# Side-chain requirements of a nanobody against holo-[acyl-carrier-protein] synthase

The target is bacterial holo-[acyl-carrier-protein] synthase: MLDIEIKGTGIDIIEVSRVNRLIDKYGDDFISKVFTENEWRYCSSKSNPSIHLSLRIAAKEAVAKALGWQKHSIPWKDIEYNVDDEVPKVILNGRLKALAVERGIHKIIVSGTHSKEYAVCNAIAVSK

The starting nanobody, numbered sequentially rather than by an antibody scheme, is: EVQLVESGGGLVQPGGSLRLSCAASGFKVGSWSMSWVRQAPGKGLEWVSYISLYNKKTNYADSVKGRFTISRDNSKNTLYLQMNSLRAEDTASYYCARLDPFTGTYDVWGQGTLVTVSS

A model of the two together, with the target as the first chain:
Amino acid sequence: MLDIEIKGTGIDIIEVSRVNRLIDKYGDDFISKVFTENEWRYCSSKSNPSIHLSLRIAAKEAVAKALGWQKHSIPWKDIEYNVDDEVPKVILNGRLKALAVERGIHKIIVSGTHSKEYAVCNAIAVSK
Amino acid sequence: EVQLVESGGGLVQPGGSLRLSCAASGFKVGSWSMSWVRQAPGKGLEWVSYISLYNKKTNYADSVKGRFTISRDNSKNTLYLQMNSLRAEDTASYYCARLDPFTGTYDVWGQGTLVTVSS
């Protein structure tokens, strides 16, 4: 029997108004620097894209924490948060994928929710 | 299907005004940066005006500053170009276009609407 070990956890909450202010200030540069194309096309199709963009930021922060990322800036596009059939999934690339491999992390389980004002996401990094 | 459809072009006298409309379908016009681009007969494309996602910033070509105003109405999913003090040199087909923030180029174009400024 394979044992499942929790290697780390993370949680983050994001104020939607802060994300709106970043969009106001940086525009398309903010979008292209923080989100993947898949994340943007999904969120921009929603009635209130800022809520869904905020959830992606909370997810990226939570995942980085769960992986033990200790550097000041997160490589934002290395973490992609997707929803397929209402099930959230995380795809890791680049430096965060390398960190996950180094730590023996096989899967990251995420759960997120939002209101009009806040988005929150937790992440659990597991060995198997 | 993602589409842009321009309307409101026509024949106008110098000094006159027109308002162009660009109806968007298949995406929310307020969530994307948008531009008006024009093409005079026998000439290349000339950028005219830009409005950022969420209506936060606008910009204009020097040739139209103070005469043209870009705007949009998110409830109607429509982009506008108000053109005042029209000149013969403004004669062109006018296109609206959606900016792709990842490539920095326009990925969706309308078919264009012709504006003719003539006595």
């Amino acid at each position: 029997m394979l044992d499942i070990e929790i290697k780390g956890t993370g949680i983050d909450i994001i104020e939607v108004s802060r994300v709106n202010r970043l969009i106001d200030k940086y525009g398309d540069d903010f979008i292209s620097k923080v989100f993947t194309e898949n994340e943007w096309r999904y969120c921009s199709s929603k009635s209130n894209p800022s809520i869904h963009l905020s959830l992606r930021i909370a997810a990226k922060e939570a995942v980085a924490k769960a992986l033990g990322w200790q550097k000041h800036s997160i490589p934002w596009k290395d973490i992609e948060y997707n929803v397929d059939d209402e099930v959230p999934k995380v795809i890791l690339n680049g430096r965060l994928k390398a960190l996950a491999v180094e730590r023996g992390i096989h899967k990251i389980i995420v759960s997120g929710t939002h209101s009009k004002e806040y988005a929150v996401c937790n992440a659990i990094a597991v060995s198997k | 299907e993602v589409q842009l459809v321009e309307s409101g072009g026509g024949l106008v006298q110098p000094g006159g005004s027109l308002r162009l409309s660009c109806a968007a379908s298949g995406f929310k016009v307020g969530s994307w940066s948008m531009s008006w681009v024009r093409q005079a007969p026998g000439k290349g494309l000339e950028w005219v005006s830009y409005i950022s996602l969420y209506n936060k910033k606008t910009n204009y070509a020097d040739s139209v500053k103070g005469r043209f105003t870009i705007s949009r109405d998110n409830s109607k999913n429509t982009l506008y170009l108000q053109m005042n003090s029209l000149r013969a040199e403004d004669t062109a087909s006018y296109y609206c276009a959606r900016l792709d923030p990842f490539t920095g180029t326009y990925d969706v174009w309308g078919q264009g609407t012709l504006v003719t400024v003539s006595s």

All structures and binding effects described here are computed predictions, and experiments might show otherwise.

## CDR1 and CDR2 beside target W40 and G27

When it comes to W32Y, predicted binding stays about where it was. In CDR1, the binder's tryptophan rests against target W40 and S44, whereas tyrosine keeps only W40. The smaller ring appears sufficient but offers no advantage, so the starting design remains the incumbent, the best design so far.

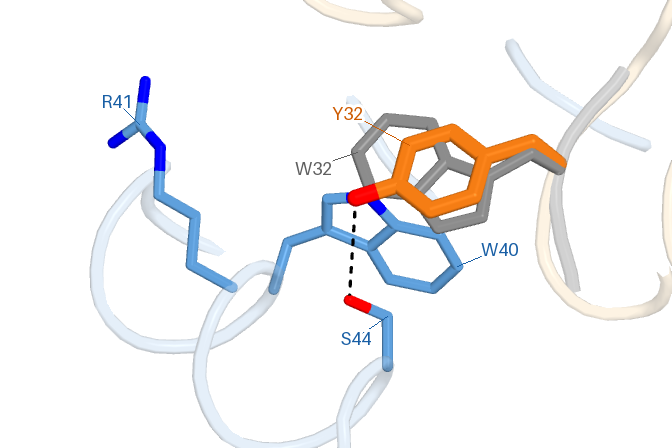
W32Y is shown beside target W40, R41 and S44, with the old side chain gray, the new one orange and target residues blue. Here and below, any dashes link polar atoms that lie close in one sampled model; the description keeps to bonds found in a majority of the models.

The computed verdict on S52Q is improved binding. Serine at this CDR2 position has no consistent partner, while the longer glutamine reaches target G27. Nearby, binder L53 gives up G27 and binder Y54 gains contact with target W40, so the benefit may reflect a better fit of the whole loop. S52Q is carried forward.

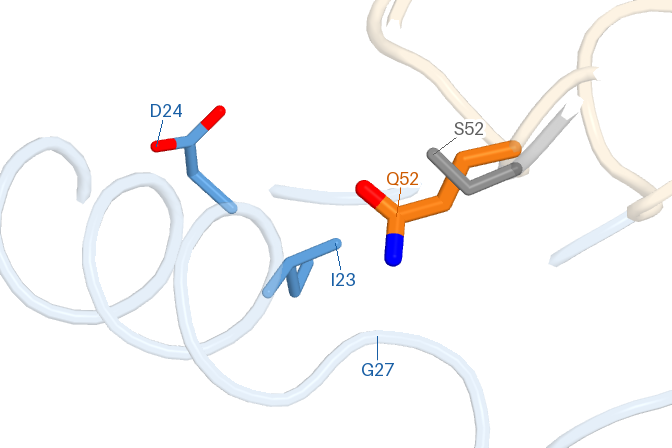
S52Q is shown with target I23, D24 and G27.

## The hydrophobic patch and its charged border

The expectation for Y54P+P101T is that it weakens binding greatly. In the incumbent, binder Y54 lies against target I23, W40 and P49, and P101 in CDR3 meets target D28, I31 and W40. The variant cannot be placed reliably, so its contacts are unknown. Proline may distort CDR2, and threonine may loosen CDR3, but the effects cannot be separated. Neither mutation is kept.

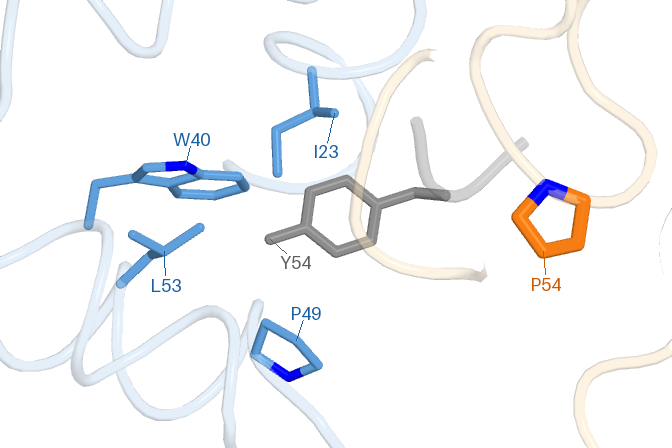
Y54P is superimposed on the incumbent's pose, with target I23, W40, P49 and L53.

With D100N, modelled binding gets better. The CDR3 aspartate sits close to target E37, another negative charge, whereas asparagine only grazes E37 and R41. Since no substantial contact is added, relief of repulsion is the likely explanation. The incumbent now carries S52Q+D100N.

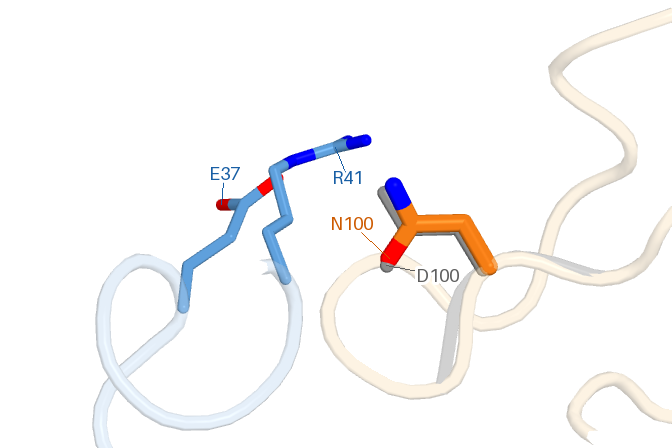
D100N is shown with target E37 and R41.

For Y50T, the predicted verdict is steady binding. The CDR2 tyrosine hydrogen-bonds to target D28, while threonine finds no lasting partner. Target G27 passes from binder Q52 to L53, and binder N55 shifts its hydrogen bond to the backbone of target D24. The tyrosine's bond thus seems dispensable, at least when the loop can adjust. The incumbent stands.

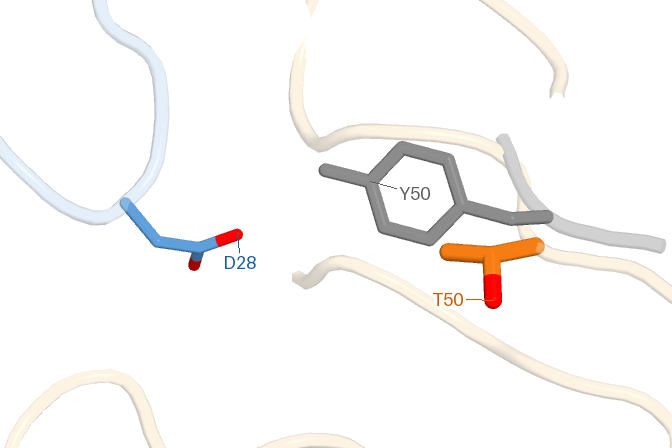
Y50T is shown with target D28.

F102Y+D107S is expected to weaken binding severely. In CDR3, F102 nestles among target I31, S32, F35, T36, E37 and W40, and D107 forms a salt bridge with target R41. No dependable arrangement of the complex emerges for the variant. The added hydroxyl may fit poorly at the phenylalanine's site, or the lost charge pair may matter, but neither mutation is tested alone. Both are discarded.

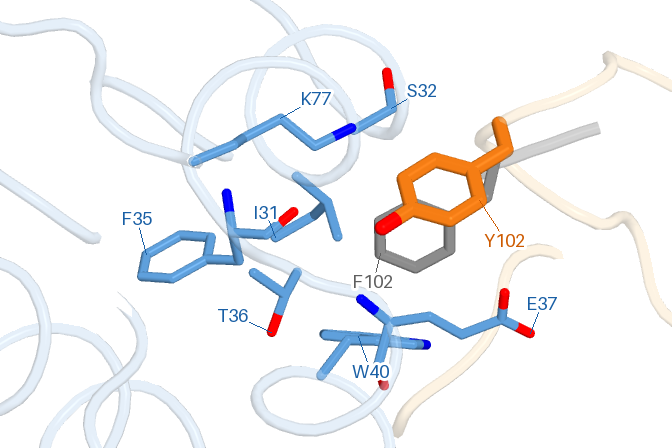
F102Y is superimposed on the incumbent's pose, with target I31, S32, F35, T36, E37, W40 and K77.

As for R98Y, predicted binding gets much worse. This CDR3 arginine lies near the similarly charged target R41, and tyrosine replaces that apparent liability with a hydrogen bond to target W40. Binder N100 also gains a bond to target E37. However, binder D107 now sits near the negative E37, and CDR1 residues K28 and S31 lose their contacts along target S44, S45 and K46. These indirect costs plausibly outweigh the local gains, and arginine is retained.

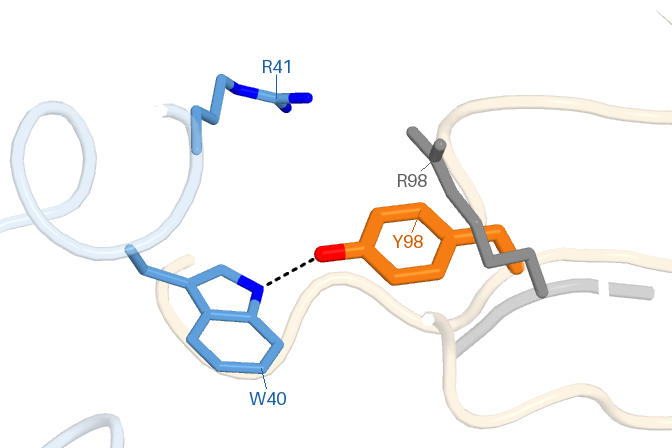
R98Y is shown with target W40 and R41.

## The surface around target D24 and D28

The modelled verdict on S33N is sharply worsened binding. Both serine and asparagine at this CDR1 position hydrogen-bond to target D28. With asparagine, however, binder Y50 and L53 lose D28 and Q52 loses target G27, although N100 gains a bond to target E37. The larger side chain probably keeps its own bond at the expense of CDR2, and serine stays.

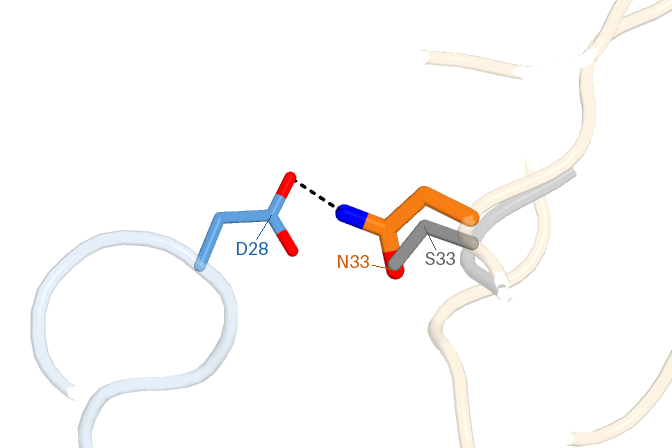
S33N is shown with target D28.

The prediction for L53I+N55Y, both in CDR2, is that it weakens binding. Leucine touches target D28, I31 and W40, whereas isoleucine touches G27 and W40. Tyrosine replaces the asparagine's hydrogen bond to target D24 with simple packing. Binder Q52 gains bonds to the backbone of target I23 and D24, but P101 loses target W40. Poorer coverage of I31 and W40 may explain the decline, and the pair is set aside.

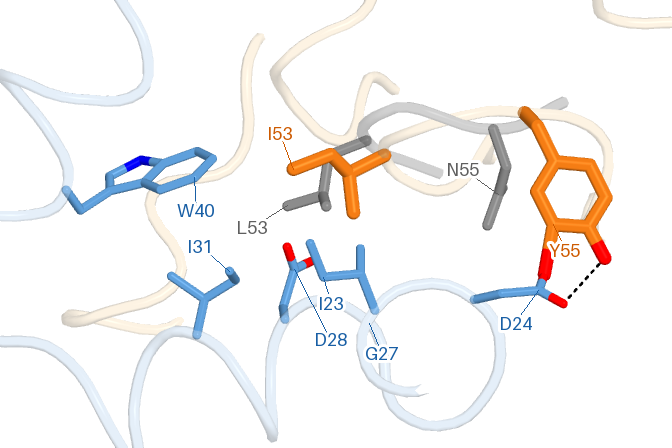
L53I+N55Y is shown with target I23, D24, G27, D28, I31 and W40.

When it comes to N55Y alone, computed binding holds about level. The bond to target D24 gives way to packing against N20, I23 and D24 and a bond to the N20 backbone, while binder Q52 again gains its backbone bonds. The preceding loss therefore seems to require L53I, alone or in combination. The incumbent keeps N55.

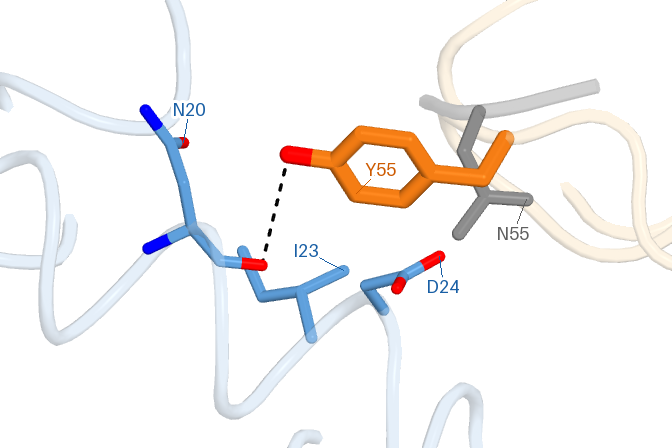
N55Y is shown with target N20, I23 and D24.

For S33F, the predicted verdict is far weaker binding. Phenylalanine trades the serine's hydrogen bond to target D28 for packing against G27, D28 and I31, and binder L99 also reaches D28. Meanwhile, binder Y50 loses its bond to D28, and K28 leaves target S45 and K46. Together with S33N, this suggests that position 33 has little room for a larger residue, whether polar or apolar. The mutation is rejected.

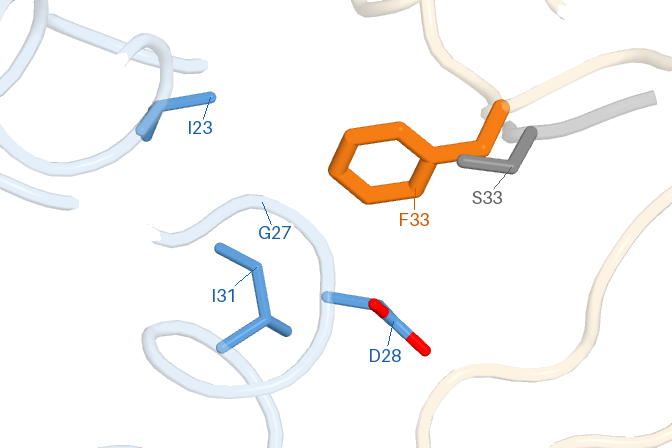
S33F is shown with target I23, G27, D28 and I31.

## CDR1 and CDR2 from target S44 to I23

K28N+Y54L is expected to strengthen binding greatly. In CDR1, the lysine leans on target S45 and K46, whereas asparagine hydrogen-bonds to the backbone of S44 and S45. In CDR2, leucine preserves the tyrosine's contacts with target I23, W40 and P49 but loses the target's L53. The gain could come from the new bonds, from removing a positive charge near K46, or from a more compact hydrophobic fit, and neither mutation can be credited separately. Both enter the incumbent.

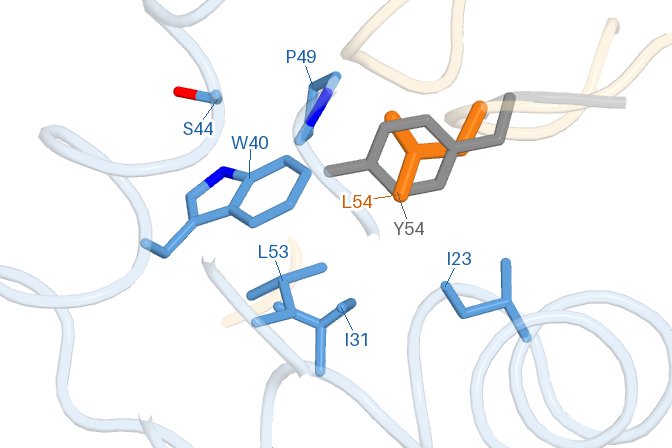
Y54L is shown with target I23, I31, W40, S44, P49 and L53.

With N55R, modelled binding stays about the same. Arginine exchanges the hydrogen bond to target D24 for a salt bridge, lies against N20 and D24, and hydrogen-bonds to N20. The contacts do not explain why these additions bring no gain. The incumbent is unchanged.

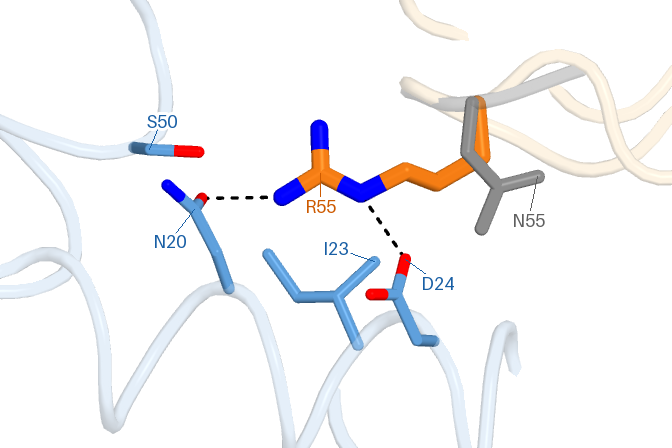
N55R is shown with target N20, I23, D24 and S50.

The computed verdict on S31A is steady binding. Alanine loses the CDR1 serine's hydrogen bond to the backbone of target S44 but still touches that residue, and binder L53 picks up target G27. The hydroxyl appears to contribute little, and the mutation is not adopted.

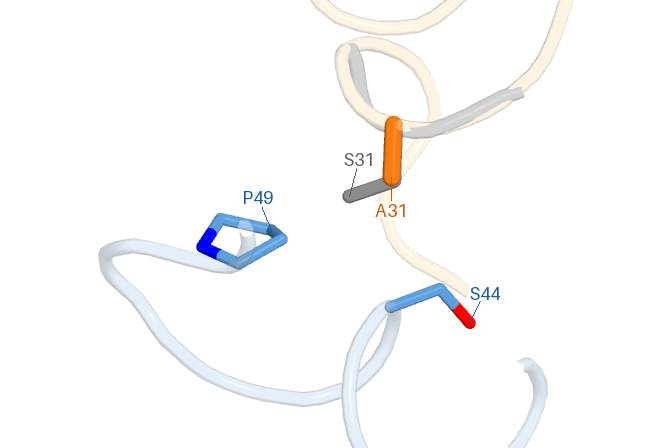
S31A is shown with target S44 and P49.

L53V in the binder is predicted to leave binding essentially unchanged. Valine keeps target D28 and W40 while exchanging I31 for G27. Because valine, like isoleucine, branches near the backbone and loses I31, neither feature alone accounts for the decline with L53I+N55Y. The loss of P101's contact with W40 in that variant remains a possible cause. Leucine is retained.

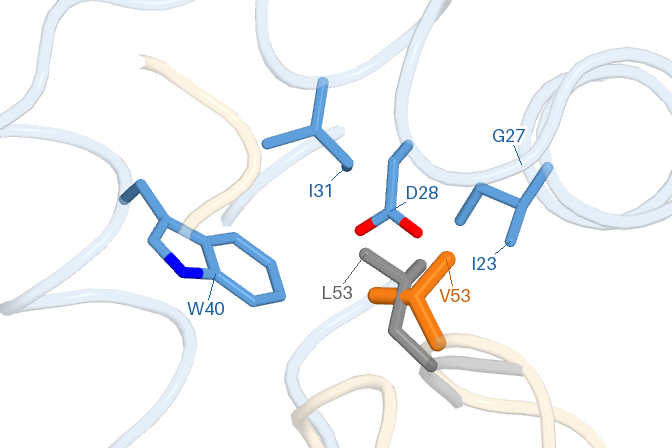
L53V is shown with target I23, D28, G27, I31 and W40.

## The interface as a whole

The best design carries K28N+S52Q+Y54L+D100N, has a confidently modelled interface, and is predicted to bind far better than the starting nanobody: EVQLVESGGGLVQPGGSLRLSCAASGFNVGSWSMSWVRQAPGKGLEWVSYIQLLNKKTNYADSVKGRFTISRDNSKNTLYLQMNSLRAEDTASYYCARLNPFTGTYDVWGQGTLVTVSS

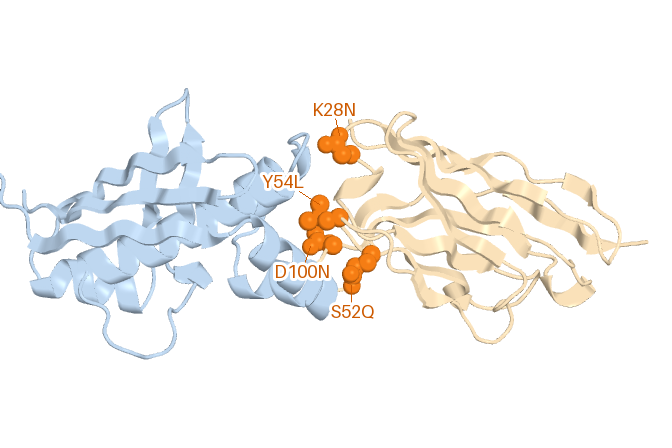
The whole final complex is shown with the target pale blue, the binder pale orange and the side chains that differ from the start as orange spheres.

The predictions favor a binder that covers target W40 and its neighbors I23 and I31 with hydrophobic side chains. Binder P101 and F102 provide much of this cover, although each is mutated only as part of a pair. They are supported by an aromatic residue at position 32, leucine or valine at 53, and leucine at 54.

Around that center, the models prefer a small hydrogen-bonding serine at binder position 33 facing target D28, glutamine at 52 reaching target G27, and neutral asparagine at 100 beside target E37. Asparagine at 28, bonded to the backbone of target S44 and S45, is favored in combination with L54. Positions 31, 50 and 55 tolerate the alternatives tried without benefiting from them.

The predictions argue against extra bulk at position 33, a negative charge at 100, tyrosine in place of R98, and the pairs Y54P+P101T, F102Y+D107S and L53I+N55Y. On this surface, a new contact is no guarantee of better predicted binding, particularly when other binder residues lose their hold.